The starting design is a nanobody posed against a DUF3846 domain-containing protein from Mucilaginibacter sp. JRF. Structures and outcomes here are both computed: each verdict is a predicted change in binding, not something measured at the bench.

Target sequence: MHLPKVITGILIDSTKKEINVIQVENTLRAICPLLDCKKIIELKLDGNTLCLDEQGLLDQSLDKKHFRFFEIQFKGNGLVLGKIKNGEFTNVSKSVAWVSERVTFL

Starting design: QVQLQESGGGLVQPGGSLRLSCAASGDITRVVLMGWYRQSPGKQRELVATIVYFRGESHVYSVKGRFTISRENAKNAWYLQMNSLKPEDTGVYYCHARDNSFNHSWGQGTQVTVSS

Predicted starting complex, target first:
Amino acid sequence: MHLPKVITGILIDSTKKEINVIQVENTLRAICPLLDCKKIIELKLDGNTLCLDEQGLLDQSLDKKHFRFFEIQFKGNGLVLGKIKNGEFTNVSKSVAWVSERVTFL
Amino acid sequence: QVQLQESGGGLVQPGGSLRLSCAASGDITRVVLMGWYRQSPGKQRELVATIVYFRGESHVYSVKGRFTISRENAKNAWYLQMNSLKPEDTGVYYCHARDNSFNHSWGQGTQVTVSS
């Protein structure tokens, strides 16, 4: 039995227009549903990682709500996790306030 | 409107390297995201690497550690450095650009063939 590694992240929920601290297992199986996606993309972000739906970048005609982060528009949800160490995500080091100041819901 | 032209493809032996170039023209100041995609024979087009701009900073993501996306200081060209090439890397490589209104631009593609 594998003990789950639970990490802290900040979920940018474009449908609910909410930004919340969450706990999630450090696996793609647990992370992908939060982003409603099959594959994620990982953008390095000031010692943290912005996780996004890969298809949202490709604009494959997804019918999802949008948000802007640093004035860049993305489709779907975003998840801010910590930097990657040894191939694994770590706890987010940014606050909800830091994320909220940089997000605009559309 | 943004126009993209790829170059640098060709035939290379396994283990070799190639550097693909993407020259951009037109209204490039609206571009917020650039990417490289490839289409291998019999497969769907897939992301290889992307670069996203956050207020004077660039943030890169590459699907494979052997591939690196970068930008020329003049800001009209983007590159894909491909190292340790394998036969499964064979395909047509496309440069892609997107603005904040989800207007997309694609190059015509450049063939990369990895074969002995």

Residues are numbered straight along each chain, not by an antibody scheme. In the modelled pose, the binder's three loops lie across the target's strands and a helix carrying L57 and L58. From CDR1, V32 sits against target I72 and L33 against target L57. From CDR2, F54 rests on a greasy patch of target L45, F69, F70, I72 and F74, while the H59 side chain hydrogen-bonds to the backbone of target K44. From CDR3, F102 covers target D59, H66, Q73, F74 and K75, and the N100 side chain hydrogen-bonds to the backbone of target E71 and Q73. Each trial is compared with the reference, the best design so far, which at first is this one.

Q: Trial 1 combines F54R and R55Q in CDR2 with F102L in CDR3. What happens to binding?

A: The trio is expected to hurt badly, so the reference stays. There, F54 fills the greasy patch, R55 leans on target F70, and F102 spans target D59 to K75. The model finds no trustworthy placement for the new side chains. R54 probably brings charge where the target offers mostly nonpolar surface, though the three changes are not separated.

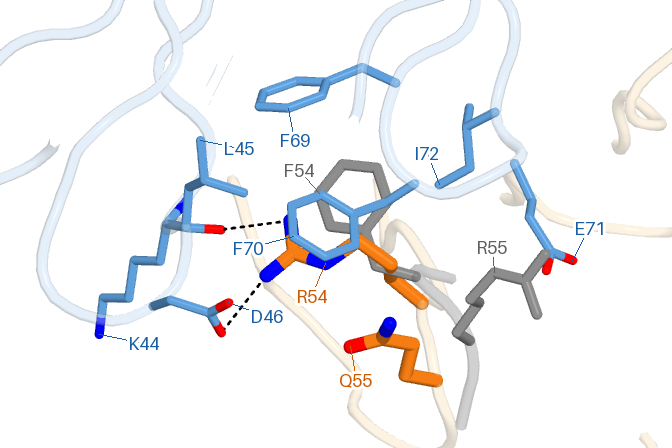
Close-up of F54R and R55Q, old side chains gray, new ones orange, and target residues including L45, D46, F69 and F70 blue. Only one of the repeated predictions is pictured each time, with dashes for its possible hydrogen bonds; a bond that most other predictions lack is treated as absent in the text.

Q: Trial 2 makes F54L in CDR2 and F102H in CDR3. Does a smaller nonpolar side chain at 54 serve as well?

A: Computed binding goes down, and the reference is kept. L54 touches only target F70 and I72, losing L45, F69 and F74. H102 swaps its broad packing for a hydrogen bond to target Q73, and N100 loses target I72. R55 does gain a backbone hydrogen bond to target E71. Leucine's smaller size may leave the patch less well covered.

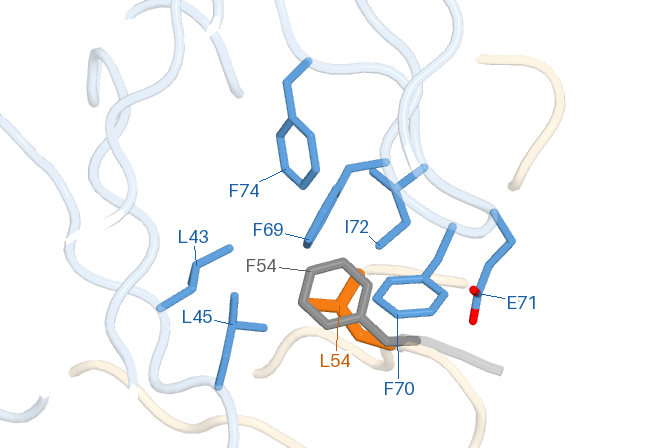
Close-up of F54L beside target L45, F69, F70, I72 and F74.

Q: Trial 3 brings V52R and F54W in CDR2 and F102Y in CDR3. Two aromatics stay aromatic; is that enough?

A: This set is predicted to be very harmful and is not carried forward. V52 sits on target L43 and I72 in the reference, but the model cannot settle any of the three new side chains. Charge from R52 near those nonpolar residues is a plausible cause; the trial cannot say how W54 or Y102 would do alone.

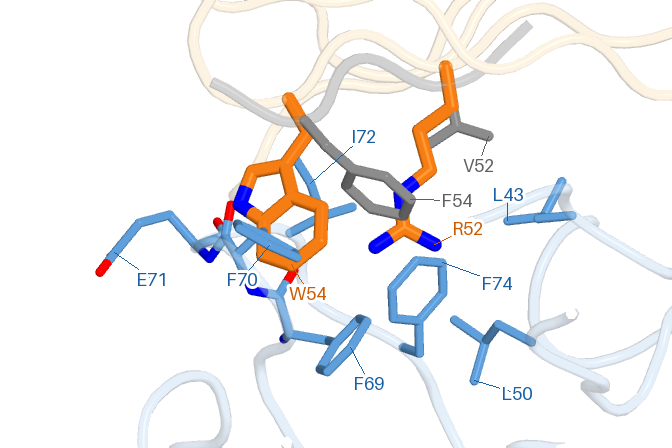
Close-up of V52R and F54W, laid onto the earlier design's pose, with target L43, L50, F69, F70 and I72.

Q: Trial 4 pairs F54K in CDR2 with N100R in CDR3. How does the interface take two new positive charges?

A: The pair is predicted to impair binding severely, leaving the reference unchanged. It replaces F54's packing and N100's side-chain hydrogen bonds to the backbone of target E71 and Q73, and neither new residue gets a reliable position. K54, like R54, would put charge against a greasy patch, which likely contributes.

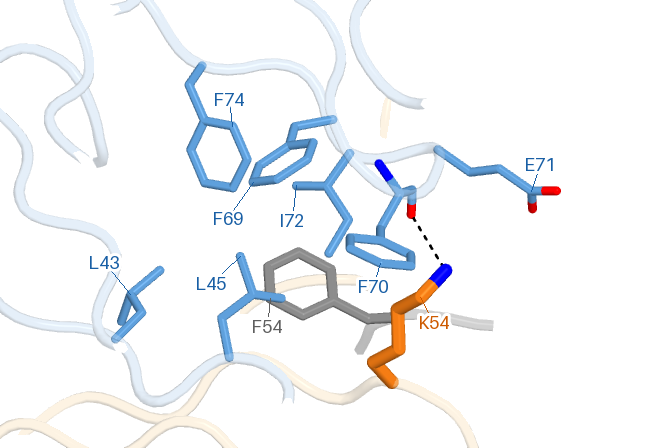
Close-up of F54K with target L43, L45, F69, F70, I72 and F74.

Q: Trial 5 tries L33F in CDR1 and T50I in CDR2. Does more nonpolar bulk pay off?

A: The pair is predicted to be harmless, with binding about level, so the reference stays. F33 keeps target L57 and adds I72; I50 settles on L57, where T50 only grazes target I41. R55 gains a salt bridge with target D46, but N100 loses its side-chain bond to the backbone of target Q73. Perhaps gains and losses cancel; the contacts do not settle it.

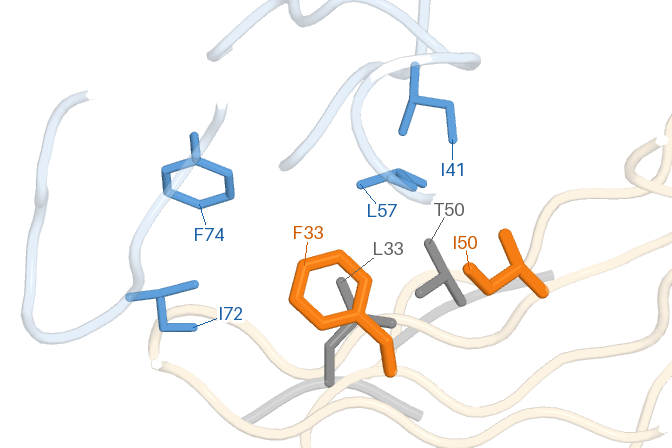
Close-up of L33F and T50I with target I41, L57, I72 and F74.

Q: Trial 6 makes two neighboring changes in CDR3, S101N and F102W. What does a larger ring do here?

A: It is expected to help, and this design becomes the new reference. Position 101 has no steady target contact before or after. W102 keeps target H66, Q73 and F74, adds Q60 and a hydrogen bond to Q73, and gives up D59 and K75. A large ring that can also hydrogen-bond seems to suit this mixed surface, though N101 came along with it.

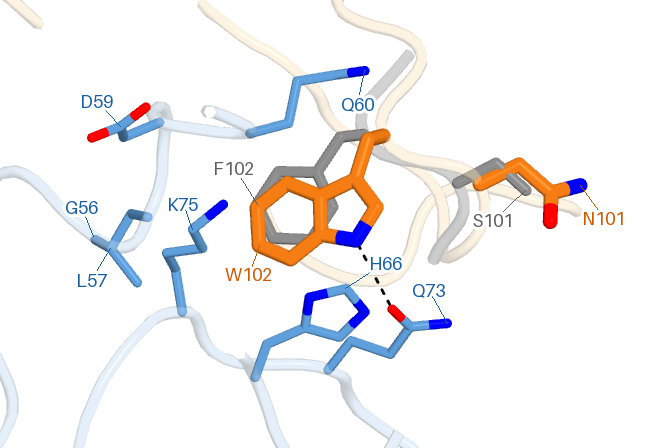
Close-up of S101N and F102W with target L57, Q60, H66, Q73 and K75.

Q: Trial 7 joins L33S in CDR1 to F54R in CDR2. Can the improved CDR3 carry them?

A: Computed binding goes down sharply, and the reference holds. In it, L33 grazes target L57 while F54 packs against target L43, F69, F70, I72 and F74. Neither replacement is placed with confidence. Both are more polar than what they replace, a likely mismatch with nonpolar neighbors.

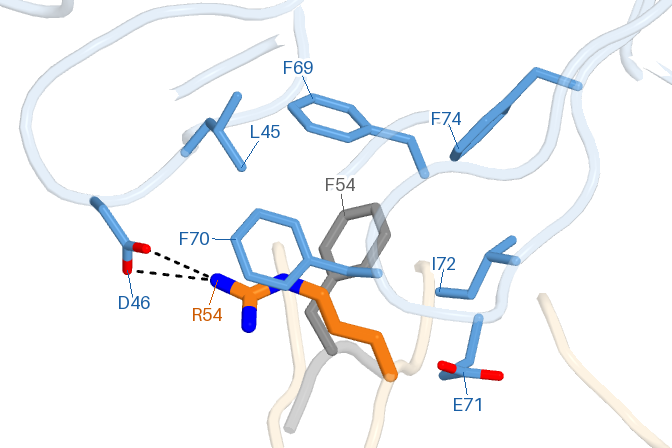
Close-up of F54R with target L45, D46, F69, F70, I72 and F74.

Q: Trial 8 rewrites three adjacent CDR2 residues: Y53R, F54R and R55S. Can arginine move from 55 to its neighbors?

A: The swap is expected to hurt, so it is dropped. R54 merely grazes target E71, and R53 finds nothing steady. S55 loses the salt bridge with target D46, the packing on F70 and the backbone bond to E71. The short, uncharged serine cannot replace that salt bridge, which may be part of the cost.

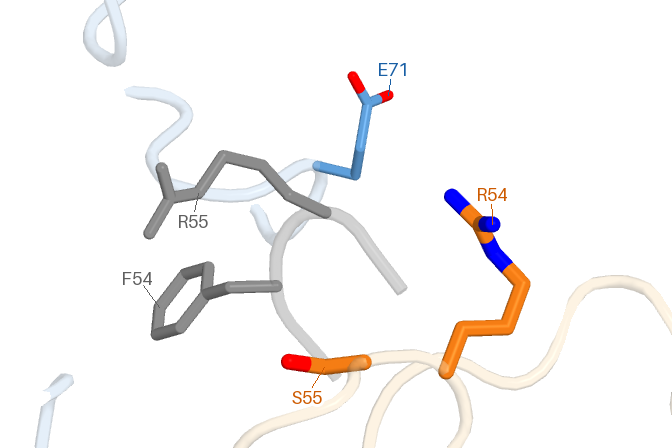
Close-up of F54R and R55S near target E71, with the old binder laid onto the new pose.

Q: Trial 9 makes R55A in CDR2 and W102Q in CDR3. What if both side chains are trimmed?

A: The changes are predicted to be harmful, and the reference remains. A55 still meets target F70 but loses the salt bridge with D46; Q102 keeps only target Q73. The whole pose shifts, and N100 loses its side-chain bond to the backbone of target E71. Losing charge at 55 and ring area at 102 both fit the result.

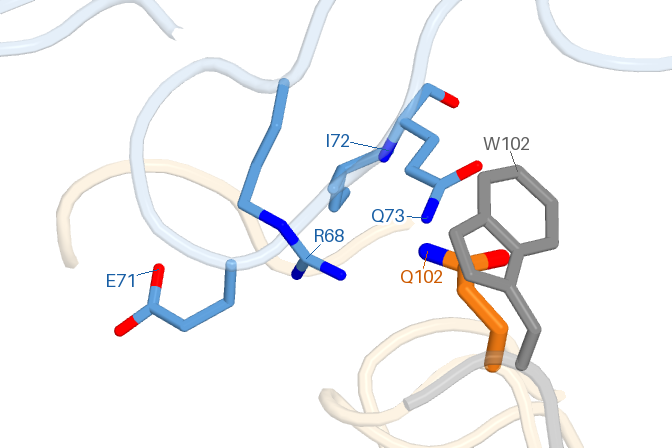
Close-up of W102Q with target R68, E71, I72 and Q73, the old binder laid onto the new pose.

Q: Trial 10 pairs Y53S in CDR2 with W102F in CDR3, restoring the original ring at 102. Is anything lost?

A: Yes: the pair is predicted to impair binding and goes no further. F102 holds target H66, Q73 and F74 and picks up K75, but loses Q60 and the hydrogen bond to Q73. Position 53 only grazes the target either way. The missing hydrogen bond is one possible reason.

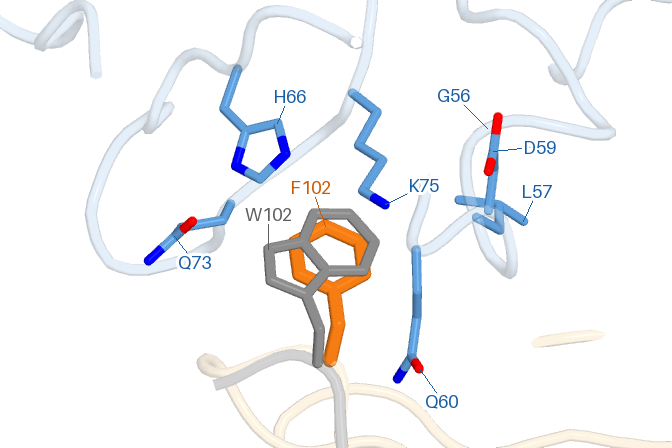
Close-up of W102F with target L57, Q60, H66, Q73 and K75.

Q: Trial 11 combines L33F in CDR1 with F54L in CDR2. Can an aromatic ring at 33 make up for one removed at 54?

A: Computed binding goes down, so the reference stands. F33 does gain target I72 and F74 beside L57. L54 reaches L45, F70 and I72 but loses L43, F69 and F74, and R98 loses its side-chain bond to the backbone of target L57. Leucine's smaller size again probably covers less of the patch.

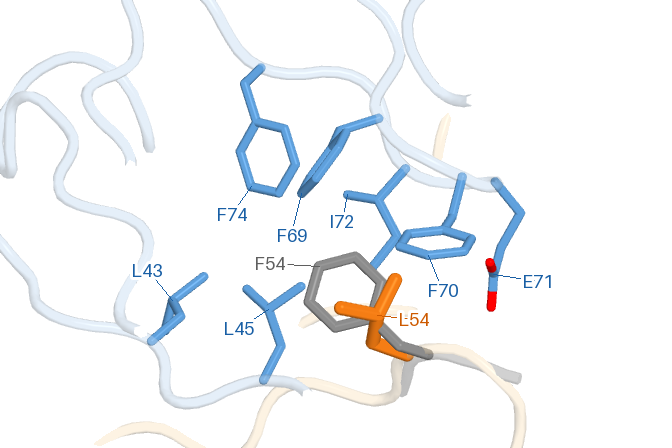
Close-up of F54L with target L43, L45, F69, F70, I72 and F74.

Q: Trial 12 spreads three changes over the loops: V32I in CDR1, H59Y in CDR2 and H104Q in CDR3. How do these milder swaps fare?

A: Together they are expected to hurt a great deal, and the reference is unchanged. I32 keeps target I72. Y59 rests on target K44 and L45 but loses the bond to K44's backbone, while Q104 keeps its bond to the backbone of target L58 without the packing. F54, itself unchanged, loses target F69 and F74, which may explain much of the drop.

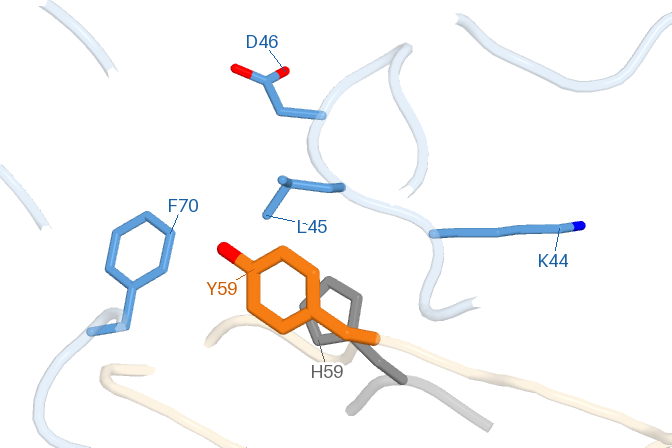
Close-up of H59Y with target K44, L45, D46 and F70.

Q: Trial 13 makes H59Q in CDR2 and W102R in CDR3. Can a long charged chain stand in for the tryptophan?

A: The pair is predicted to be harmful, so the reference stays put. R102 hydrogen-bonds to target H66 and touches Q73 but gives up Q60 and F74. Q59 only grazes K44, and N100 loses both side-chain bonds to the target backbone. Arginine lacks tryptophan's broad aromatic surface, a probable handicap.

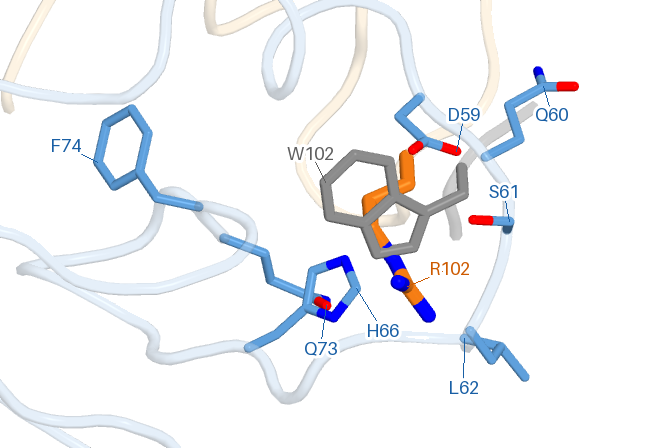
Close-up of W102R with target D59, Q60, H66, Q73 and F74.

Q: Trial 14 changes three CDR3 residues: H96V, N100P and W102F. What does a less polar loop do?

A: It is predicted to improve binding, and it becomes the new reference. V96 keeps target L58. P100 rests on target I72 and retains a backbone-to-backbone hydrogen bond with Q73, while the side-chain bonds of N100 disappear. F102 now meets target G56, L57, L58, H66 and K75. Added nonpolar contact may be the reason, but no single change can claim the gain.

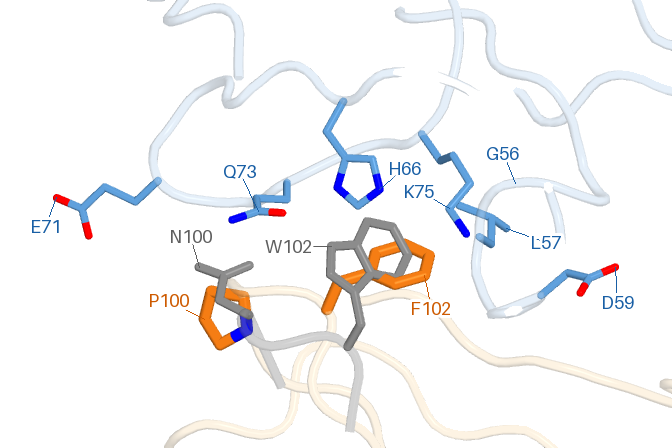
Close-up of N100P and W102F with target G56, L57, H66, E71, Q73 and K75.

Q: Trial 15 makes R55G in CDR2 with V96H and N101S in CDR3. How much do these three side chains matter?

A: Computed binding falls steeply, and the reference is retained. G55 has neither the salt bridge with target D46 nor the packing on F70. H96 loses target L58, and S101 only grazes Q73, where N101 hydrogen-bonds to target R68. Glycine has no side chain to offer D46, one likely loss among several.

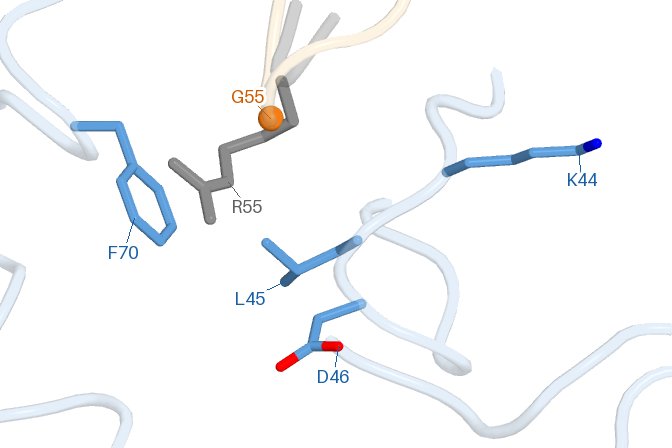
Close-up of R55G with target K44, L45, D46 and F70.

Q: Trial 16 pairs V52Y in CDR2 with P100Q in CDR3. Do extra hydrogen-bonding groups help?

A: They are expected to hurt, and heavily; nothing is carried forward. Y52 keeps target L43 and gains a bond to K44's backbone. Q100, however, loses I72 and the backbone bond with Q73, and F54 loses target L43 and L50. The new polar contacts apparently do not repay the lost nonpolar ones.

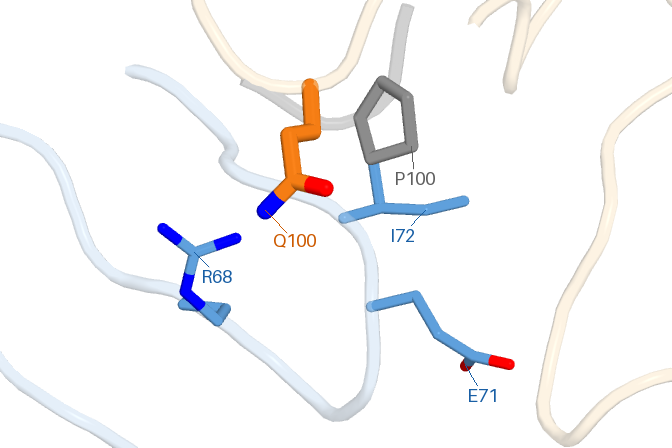
Close-up of P100Q with target R68, E71 and I72.

Q: Trial 17 makes V96T and N101H, both in CDR3. Will these modest swaps hold their contacts?

A: They do not, and binding is predicted to be impaired, so the reference stays. T96 has no steady contact where V96 meets target L58, and H101 grazes Q73 instead of bonding to R68. Threonine's added polarity may suit L58 less well. Gains elsewhere, such as F102 on target Q73, do not reverse the prediction.

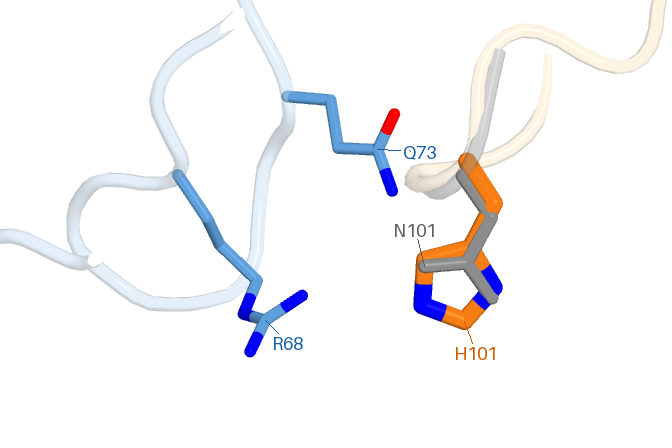
Close-up of N101H with target R68 and Q73.

Q: Trial 18 makes L33I in CDR1 and T50V in CDR2. What do two branched nonpolar side chains do beside the helix?

A: They are predicted to be helpful, giving a new reference. I33 keeps target L57 and L58. V50 packs against L57, where T50 only grazes it, and V52 gains L57 too. Replacing a polar threonine with nonpolar valine plausibly suits the leucines, though I33 shares the credit.

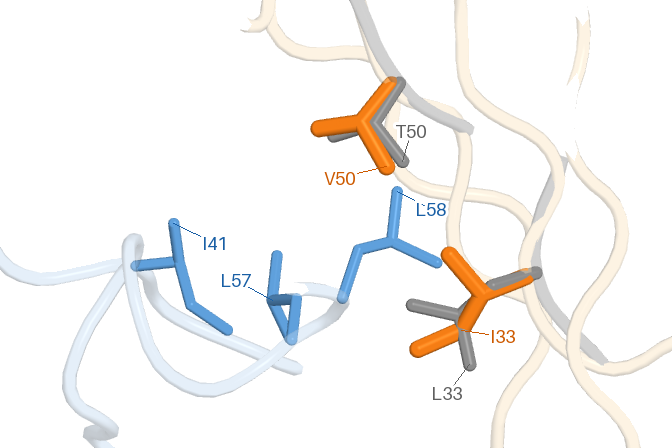
Close-up of L33I and T50V with target I41, L57 and L58.

Q: Trial 19 makes I33L in CDR1 and R98T in CDR3. Is the arginine replaceable?

A: Computed binding goes down, and the reference survives. L33 still covers target L57 and L58. T98 only grazes them, losing R98's side-chain bonds to the backbone of L57 and Q73. Threonine is probably too short to replace those bonds, though leucine's return at 33 may also matter.

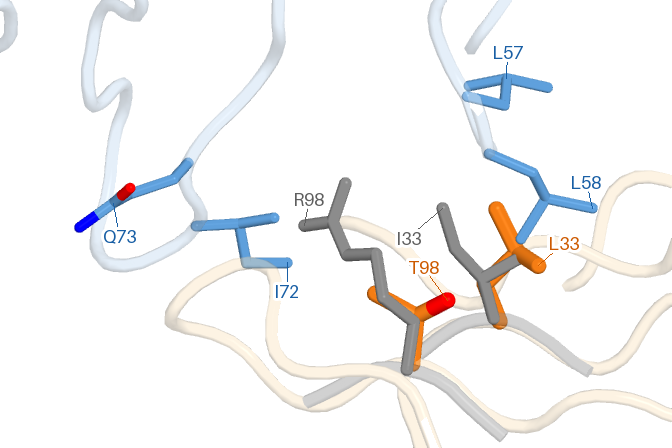
Close-up of I33L and R98T with target L57, L58, I72 and Q73.

The best design overall is therefore the one from trial 18. It differs from the start by L33I, T50V, H96V, N100P and S101N, with F102 back to its original residue, and its computed binding is far better than the start's.

Final design: QVQLQESGGGLVQPGGSLRLSCAASGDITRVVIMGWYRQSPGKQRELVAVIVYFRGESHVYSVKGRFTISRENAKNAWYLQMNSLKPEDTGVYYCVARDPNFNHSWGQGTQVTVSS

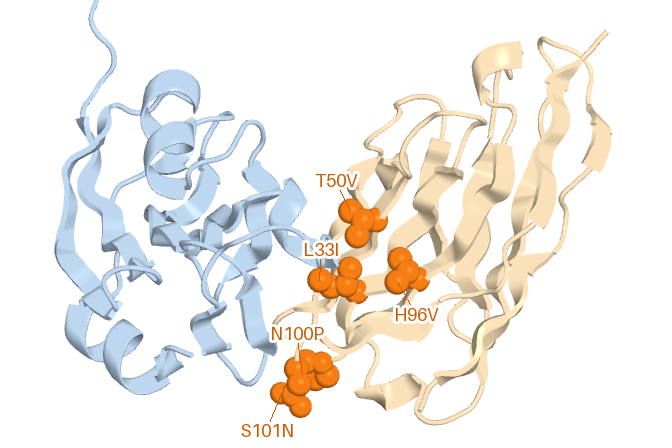
The whole final complex, target pale blue and binder pale orange, with side chains that differ from the start as orange spheres.

Q: What does this target want from a binder?

A: The predictions favor a phenylalanine at 54, over the greasy patch of target L43, L45, L50, F69, F70, I72 and F74. Arginine, lysine, leucine and tryptophan there all appear in losing sets, always with other changes, so avoiding charge is the safest lesson.

Next to it, they favor arginine at 55, whose positive charge pairs with target D46; glutamine, serine, alanine and glycine all come in losing sets. Beside target L57 and L58, they favor nonpolar side chains at 33, 50 and 96, with valine at 96 over histidine or threonine. R98 adds side-chain bonds to the target's backbone, as does H59 at K44, and both are best kept.

In CDR3, proline at 100 sits well on target I72, and N101 can bond to R68. Position 102 favors an aromatic ring, but whether phenylalanine or tryptophan does better depends on its neighbors. Above all, avoid placing charge on the nonpolar patch or trading its coverage for scattered polar contacts. Most changes came in groups, so these remain leanings rather than isolated effects.